User: The target is a PAS domain-containing protein from Oceanibaculum, possibly just one domain of it.

Target sequence: MPPFADPDLSHVVEPRLQRFADYWRDKRRDLPIPRRADIDPVDFPWLLPNVWLVHYEAACDRFRYRLAGEQIKEVHPGIVAGQYMDEFMSPAVFEAVNQHYRQIMGQTTASPLIMHMRGFIYQRHNIGLTAVGERLILPLLDGDDRPTIIFGATIYSYDHKVAATLDSDQTVTLTPIDYPPLQPVSATPAK

Starting minibinder, 63 residues: MKLEDLSNEDLIKIARVLRKIGSKEERIRKFAEISGASEEEVREYMKTEDYTVRVFRHFEREG

Here is the predicted structure of the unmutated complex.
Amino acid sequence: MPPFADPDLSHVVEPRLQRFADYWRDKRRDLPIPRRADIDPVDFPWLLPNVWLVHYEAACDRFRYRLAGEQIKEVHPGIVAGQYMDEFMSPAVFEAVNQHYRQIMGQTTASPLIMHMRGFIYQRHNIGLTAVGERLILPLLDGDDRPTIIFGATIYSYDHKVAATLDSDQTVTLTPIDYPPLQPVSATPAK
Amino acid sequence: MKLEDLSNEDLIKIARVLRKIGSKEERIRKFAEISGASEEEVREYMKTEDYTVRVFRHFEREG
């Protein structure tokens, strides 16, 4: 029996995301969150086109995309692997994603979180495409065992006809991770 | 030779072998055996972005 409770992910519907969650859970061993060093792309080739990886860099308080699969880049053409989020995202998109990633890391919440989204993901107005699907975003521990790495996957549905109602069919679920207490939610700088 | 200097072909051959191995420590030993590098060098390389991105890109295209 692992020393940390399993997060409740019963709301994850897409089978490949269920496998993704199982993989993440299995790699925890006796930790609340798996180490990045225990995650190897040889283990999940069936998901690689749909995966992305982001690192938080505390020295500059910024997020850098380290890799993104071809399906992710096709839907989100602004993502540039190796660059900081603020260098390629519009201010509105950056503000939302930045907030989400800080919640997932537990920087602005009582614990690190798993974030799950279902429904509307993204709209490309120039070709009339609405990306609908399911997204699961998981934290990983860095080399200092801090939960600062964002490990995400999105499975897109091609039911684009749902696009007519852009904001009504999205569900976002935040699942707390059973994790040792983080530093207090005070005005301590992120560094 | 640095492990970064492995050709993509050679790295992918190794990665296919590692995929059949469930243990991280045995993967490190096998990688070291095939490449001629020490286990310490392999352990550090497998943590790098170079390893992850190169393996990721190739398996993504094949699978």
């Amino acid at each position: 029996m692992p020393p940390f409770a399993d997060p409740d992910l019963s709301h994850v519907v897409e089978p490949r995301l269920q496998r993704f969650a199982d993989y993440w859970r299995d790699k925890r061993r006796d930790l609340p969150i798996p180490r990045r060093a225990d995650i190897d792309p040889v283990d999940f080739p069936w998901l690689l086109p749909n995966v992305w990886l982001v690192h938080y860099e505390a020295a500059c308080d910024r997020f850098r995309y380290r890799l993104a699969g071809e399906q992710i880049k096709e839907v989100h053409p602004g993502i540039v692997a190796g660059q900081y989020m603020d260098e390629f995202m519009s201010p509105a998109v950056f503000e939302a994603v930045n907030q989400h990633y800080r919640q997932i890391m537990g920087q602005t919440t009582a614990s690190p979180l798993i974030m799950h989204m279902r429904g509307f993901i993204y709209q490309r107005h120039n070709i009339g495409l609405t990306a609908v699907g399911e997204r699961l975003i998981l934290p990983l521990l860095d080399g200092d065992d801090r939960p600062t790495i964002i490990f995400g996957a999105t499975i897109y549905s091609y039911d684009h006809k749902v696009a007519a109602t852009l904001d009504s069919d999205q569900t976002v679920t935040l699942t707390p991770i059973d994790y040792p207490p983080l530093q207090p939610v005070s005005a301590t700088p992120a560094k | 030779m640095k492990l970064e200097d492995l050709s993509n072909e050679d790295l992918i051959k190794i990665a296919r072998v590692l995929r059949k191995i469930g243990s991280k420590e045995e993967r490190i030993r096998k990688f070291a055996e095939i490449s001629g590098a020490s286990e310490e060098e392999v352990r550090e390389y497998m943590k790098t972005e170079d390893y992850t991105v190169r393996v990721f890109r190739h398996f993504e295209r094949e699978g």

What is the site like?

Expert: It combines a nonpolar patch, including the target's Pro41, Val42, Leu48 and Leu67, with charged residues such as Arg36, Asp40, Asp43 and Arg66. All structures and outcomes here are computed, not measured. Each mutant is compared with the parent, the best design so far.

User: Will R27M/E49A/F56Y let the binder engage the target more strongly?

Expert: No, far less strongly, the prediction says. The parent's Arg27 forms salt bridges with the target's Asp40 and Asp43, its Glu49 pairs with Arg66, and its Phe56 lies on the nonpolar patch. The mutant removes both charges and adds a hydroxyl. It has no reliable pose, and no single replacement can be blamed.

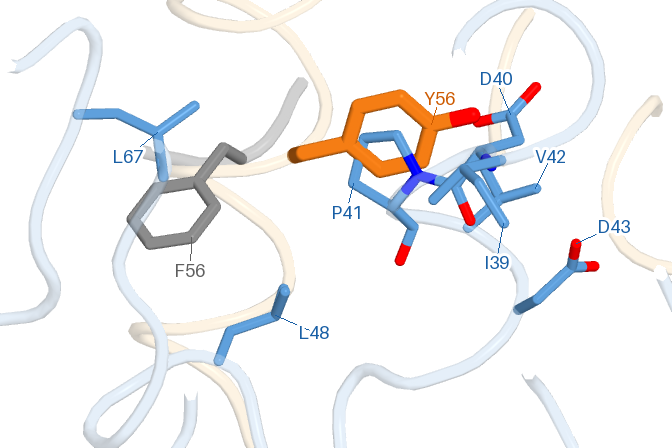
F56Y overlaid on the parent's pose, old side chain gray and new orange, with target residues including Pro41, Leu48 and Leu67 in blue. Dashes in these pictures mark polar contacts in a single prediction; some don't hold up in repeat predictions, and the text doesn't count them.

User: Does R27A alone lose affinity?

Expert: Yes, predicted affinity falls. Alanine cannot pair with the target's Asp40 and Asp43, which probably explains why the binder's placement becomes uncertain.

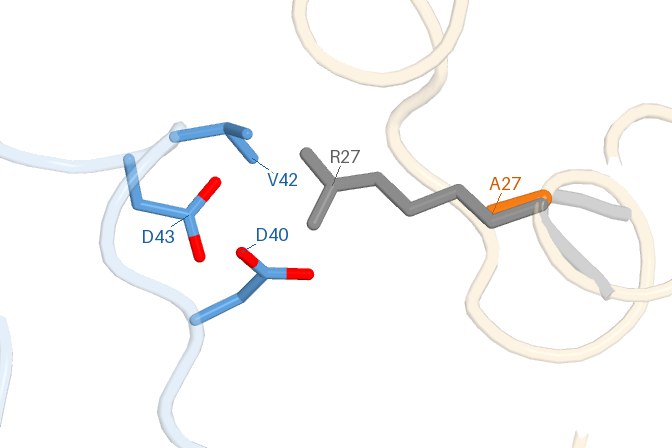
R27A overlaid on the parent's pose, near target Asp40, Val42 and Asp43.

User: Rank A15S/F59H/E60R against the parent.

Expert: The parent is predicted to bind far more strongly. Its Ala15 grazes the target's Val42, its Phe59 rests on that valine, and its Glu60 contacts Leu48, Pro49, Gly69 and Glu70. Added polarity beside Val42 may hurt, but the mutant yields no dependable pose to check.

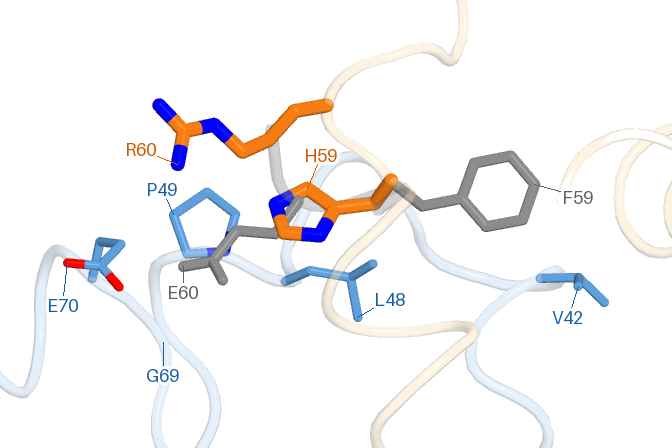
E60R and F59H overlaid on the parent's pose, near target Val42, Leu48 and Glu70.

User: Does E60V raise, lower or preserve binding?

Expert: It lowers predicted binding, leaving the pose unsettled. Valine removes a like charge beside the target's Glu70, but also the glutamate side chain's hydrogen bond to that residue's backbone.

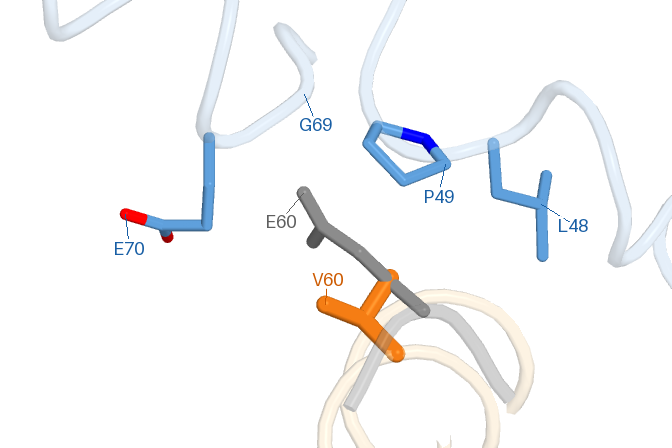
E60V beside target Leu48, Pro49, Gly69 and Glu70.

User: Is F56Y alone better, worse or the same?

Expert: Worse, as modelled, with no trustworthy pose. The binder's Phe56, in helix 4, nestles among the target's Leu48, Val51, Leu67, Ala68 and Gly69. That pocket probably lacks room or a partner for a hydroxyl.

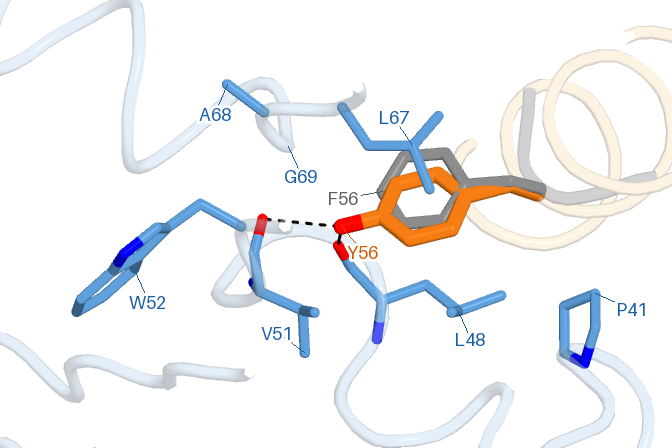
F56Y among target Leu48, Val51, Trp52 and Leu67.

User: Is the A15I version a better binder?

Expert: No, it is predicted to be poorer and is not reliably placed. The binder's Ala15, in helix 1, only brushes the target's Val42, but isoleucine may be too bulky for the space.

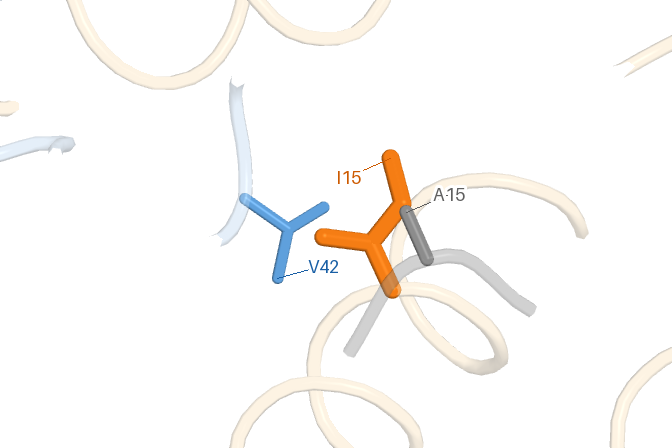
A15I beside target Val42.

User: Will E60T strengthen the interaction?

Expert: No, it is expected to weaken it, again without a settled pose. Threonine is too short to mimic glutamate's contacts around the target's Glu70. Like valine, it also branches near the backbone, which may disfavor the binder's helix 4.

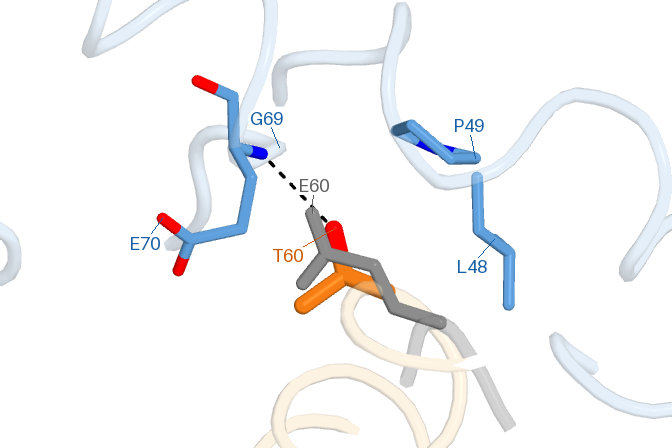
E60T beside target Leu48, Pro49, Gly69 and Glu70.

User: Does R27F/E49P/F59Y lose affinity?

Expert: Yes, the predicted loss is large, and no clear pose emerges. The binder gives up the charges that pair with the target's Asp40, Asp43 and Arg66, and gains a hydroxyl on the ring contacting Val42. Proline could also distort helix 4.

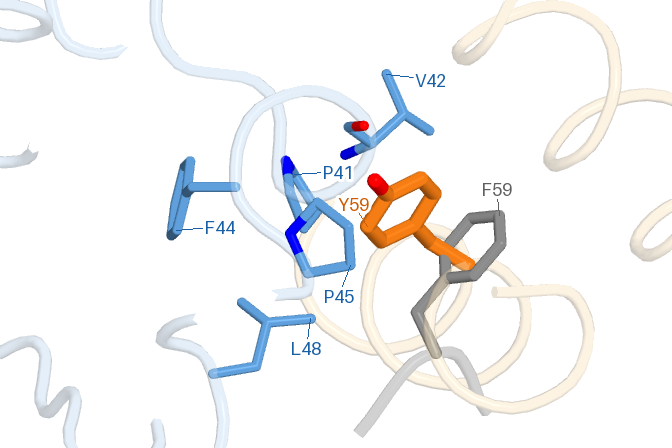
F59Y overlaid on the parent's pose, near target Val42, Pro45 and Leu48.

User: Which binds more strongly, T48S or the parent?

Expert: The mutant appears stronger in the prediction and becomes the parent. Neither side chain at this binder loop position steadily touches the target, and the binder's Glu49 stops packing against Arg66, so the contacts don't explain the gain.

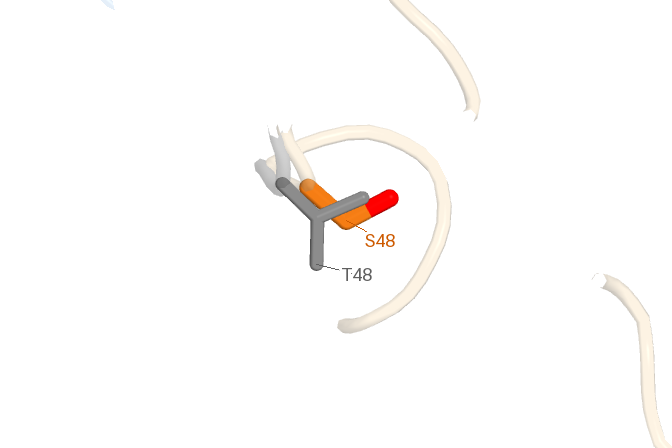
T48S, with no target residue close enough to draw.

User: What does R19V/T52L/E60S do to binding?

Expert: It raises predicted binding greatly, and all three replacements carry forward. The binder's Val19 covers the target's Val42 and Pro45, where arginine touches only Val42 in the parent. Leu52 trades threonine's hydrogen bond to the target's Arg36 for packing against Arg36, Pro41 and Leu67. Ser60, small and unbranched, removes the like charge near the target's Glu70, and their backbones hydrogen-bond.

The binder's Lys47 also gains a backbone hydrogen bond to Arg36, while its Lys24 loses a salt bridge to Asp38. Better nonpolar coverage plausibly helps, but no replacement earns individual credit.

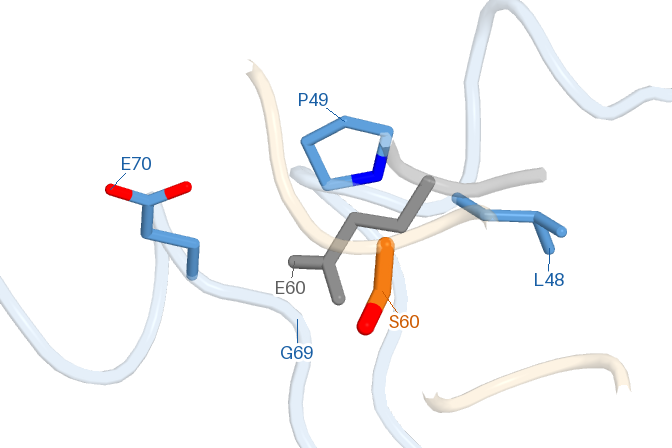
E60S beside target Leu48, Pro49, Gly69 and Glu70.

User: Is K24E/R27K/V53D better, worse or the same?

Expert: Better, by prediction, making it the next parent. Binder position 24 goes from grazing the target's Asp38 to pairing with Arg29. The binder's Lys27 bridges Asp40 and Asp43, whereas the parent's arginine bridges only Asp43 and touches Val42. Its Asp53 swaps packing on Leu67 for a salt bridge with Arg66. Together they seem to match the target's charges better.

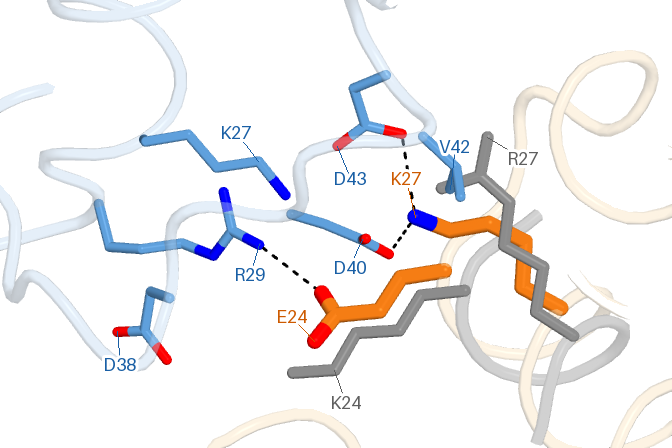
R27K and K24E near target Arg29, Asp38, Asp40 and Asp43.

User: Does K47E/F56L/F59L make a better binder?

Expert: No, a far poorer one is predicted. The smaller leucines cover less: binder position 56 loses the target's Ala68 and Gly69, and position 59 loses Pro45. The binder's Glu47 puts negative charge near Asp38, and its Ser60 loses the backbone bond to Glu70. Any of these could contribute.

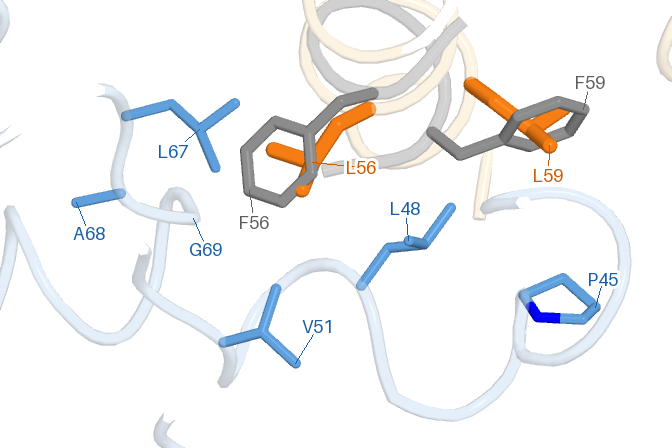
F56L and F59L near target Pro45, Leu48, Ala68 and Gly69.

User: Will K27E/E49A/E62D engage the target more strongly?

Expert: No, far less strongly in the model, with no credible pose. The binder's Glu27 would likely repel the target's Asp40 and Asp43, and its Ala49 cannot keep glutamate's salt bridges to Arg36 and Arg66. The parent's Glu62 only skims Pro49.

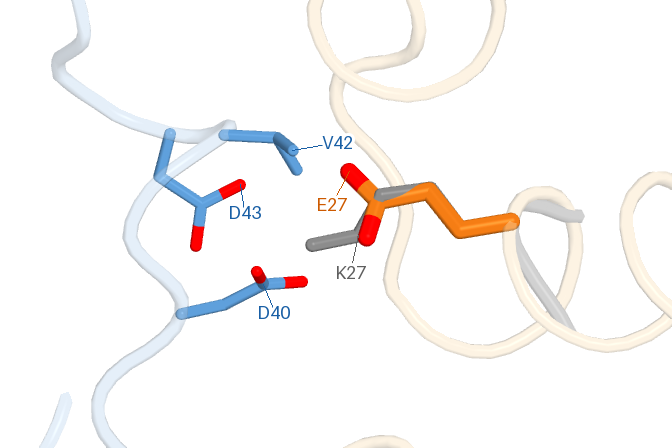
K27E overlaid on the parent's pose, near target Asp40, Val42 and Asp43.

User: Does L18I/K47I/D53E lose affinity?

Expert: Yes, computed affinity drops. Yet the binder's Ile18 still touches the target's Val42, Ile47 keeps its contacts with Arg36 and Ala37, and Glu53 still pairs with Arg66 while adding Leu67. The binder's Glu49 stops packing on Arg36, but that explains little.

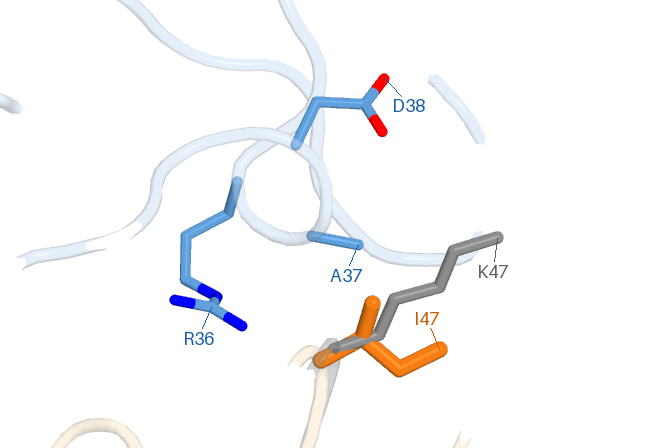
K47I beside target Arg36, Ala37 and Asp38.

User: Rank V19M/L52V/R61Q against the parent.

Expert: Their predicted binding looks equivalent, so the parent stays. The binder's Met19 keeps the target's Val42 and Pro45. Its Val52 retains only Pro41, Gln61 scarcely reaches Glu70, and Phe59 loses Pro45. Those losses are either tolerated or offset.

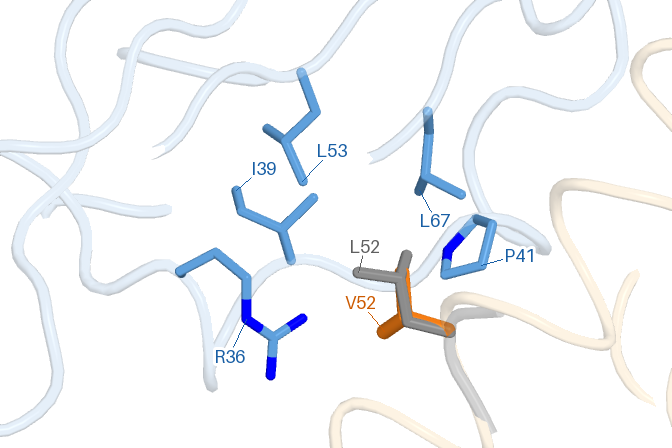
L52V near target Arg36, Pro41 and Leu67.

User: Does M46K/K47E/S48R raise, lower or preserve binding?

Expert: It lowers predicted binding. The binder's Lys46 turns methionine's glancing contact with the target's Asp40 into a salt bridge, but the binder's Lys27 loses that same partner. Its Glu47 again sits near Asp38, and its Arg48, like serine, hardly touches Arg36. Competition and repulsion are plausible causes.

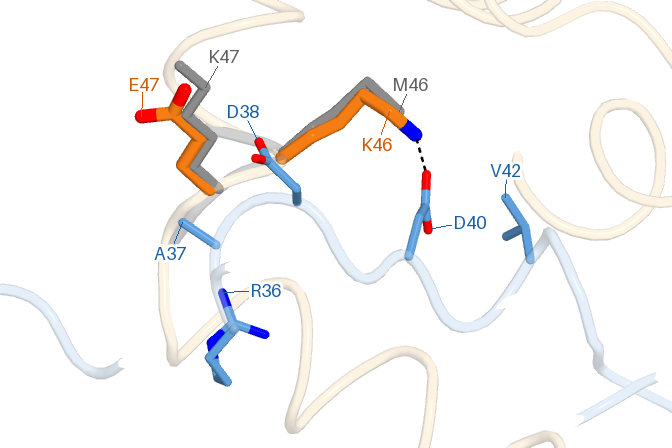
K47E and M46K near target Arg36, Ala37, Asp38 and Asp40.

User: Which design is best overall, and what does this target want?

Expert: The best carries R19V/K24E/R27K/T48S/T52L/V53D/E60S. It has a confidently modelled interface and is predicted to bind far better than the start.

Final sequence: MKLEDLSNEDLIKIARVLVKIGSEEEKIRKFAEISGASEEEVREYMKSEDYLDRVFRHFSREG

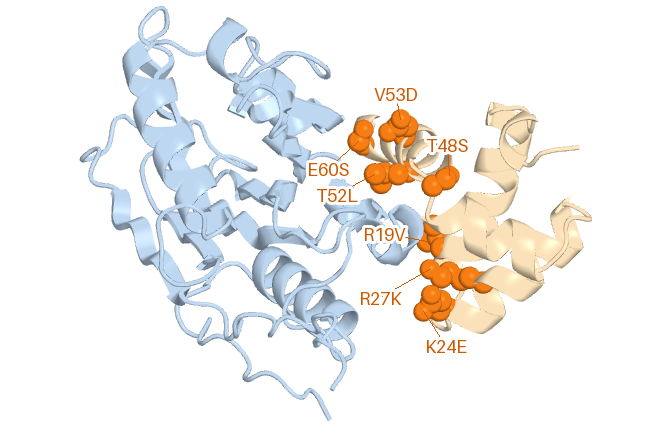
The final complex, target pale blue and binder pale orange, with side chains that differ from the start as orange spheres.

The predictions favor a nonpolar center. The binder's Phe56 fills the pocket by the target's Leu48 and Leu67, its Phe59 covers Pro45 and Leu48, and nonpolar residues at 18, 19, 52 and 55 cover Pro41, Val42 and Pro45. Its Tyr51 hydrogen-bonds to Asp40.

Around that center, they favor complementary charges: positive at binder position 27 for the target's Asp40 and Asp43, and negative at 24, 49 and 53 for Arg29, Arg36 and Arg66. Serine is favored at 48 and appears suitable at 60, though several of these preferences rest on combined replacements.

They disfavor tyrosine at binder position 56, isoleucine at 15, valine or threonine at 60, and losing the positive charge at 27. Less certainly, they argue against shrinking both phenylalanines or placing an acid at 47, beside the target's Asp38.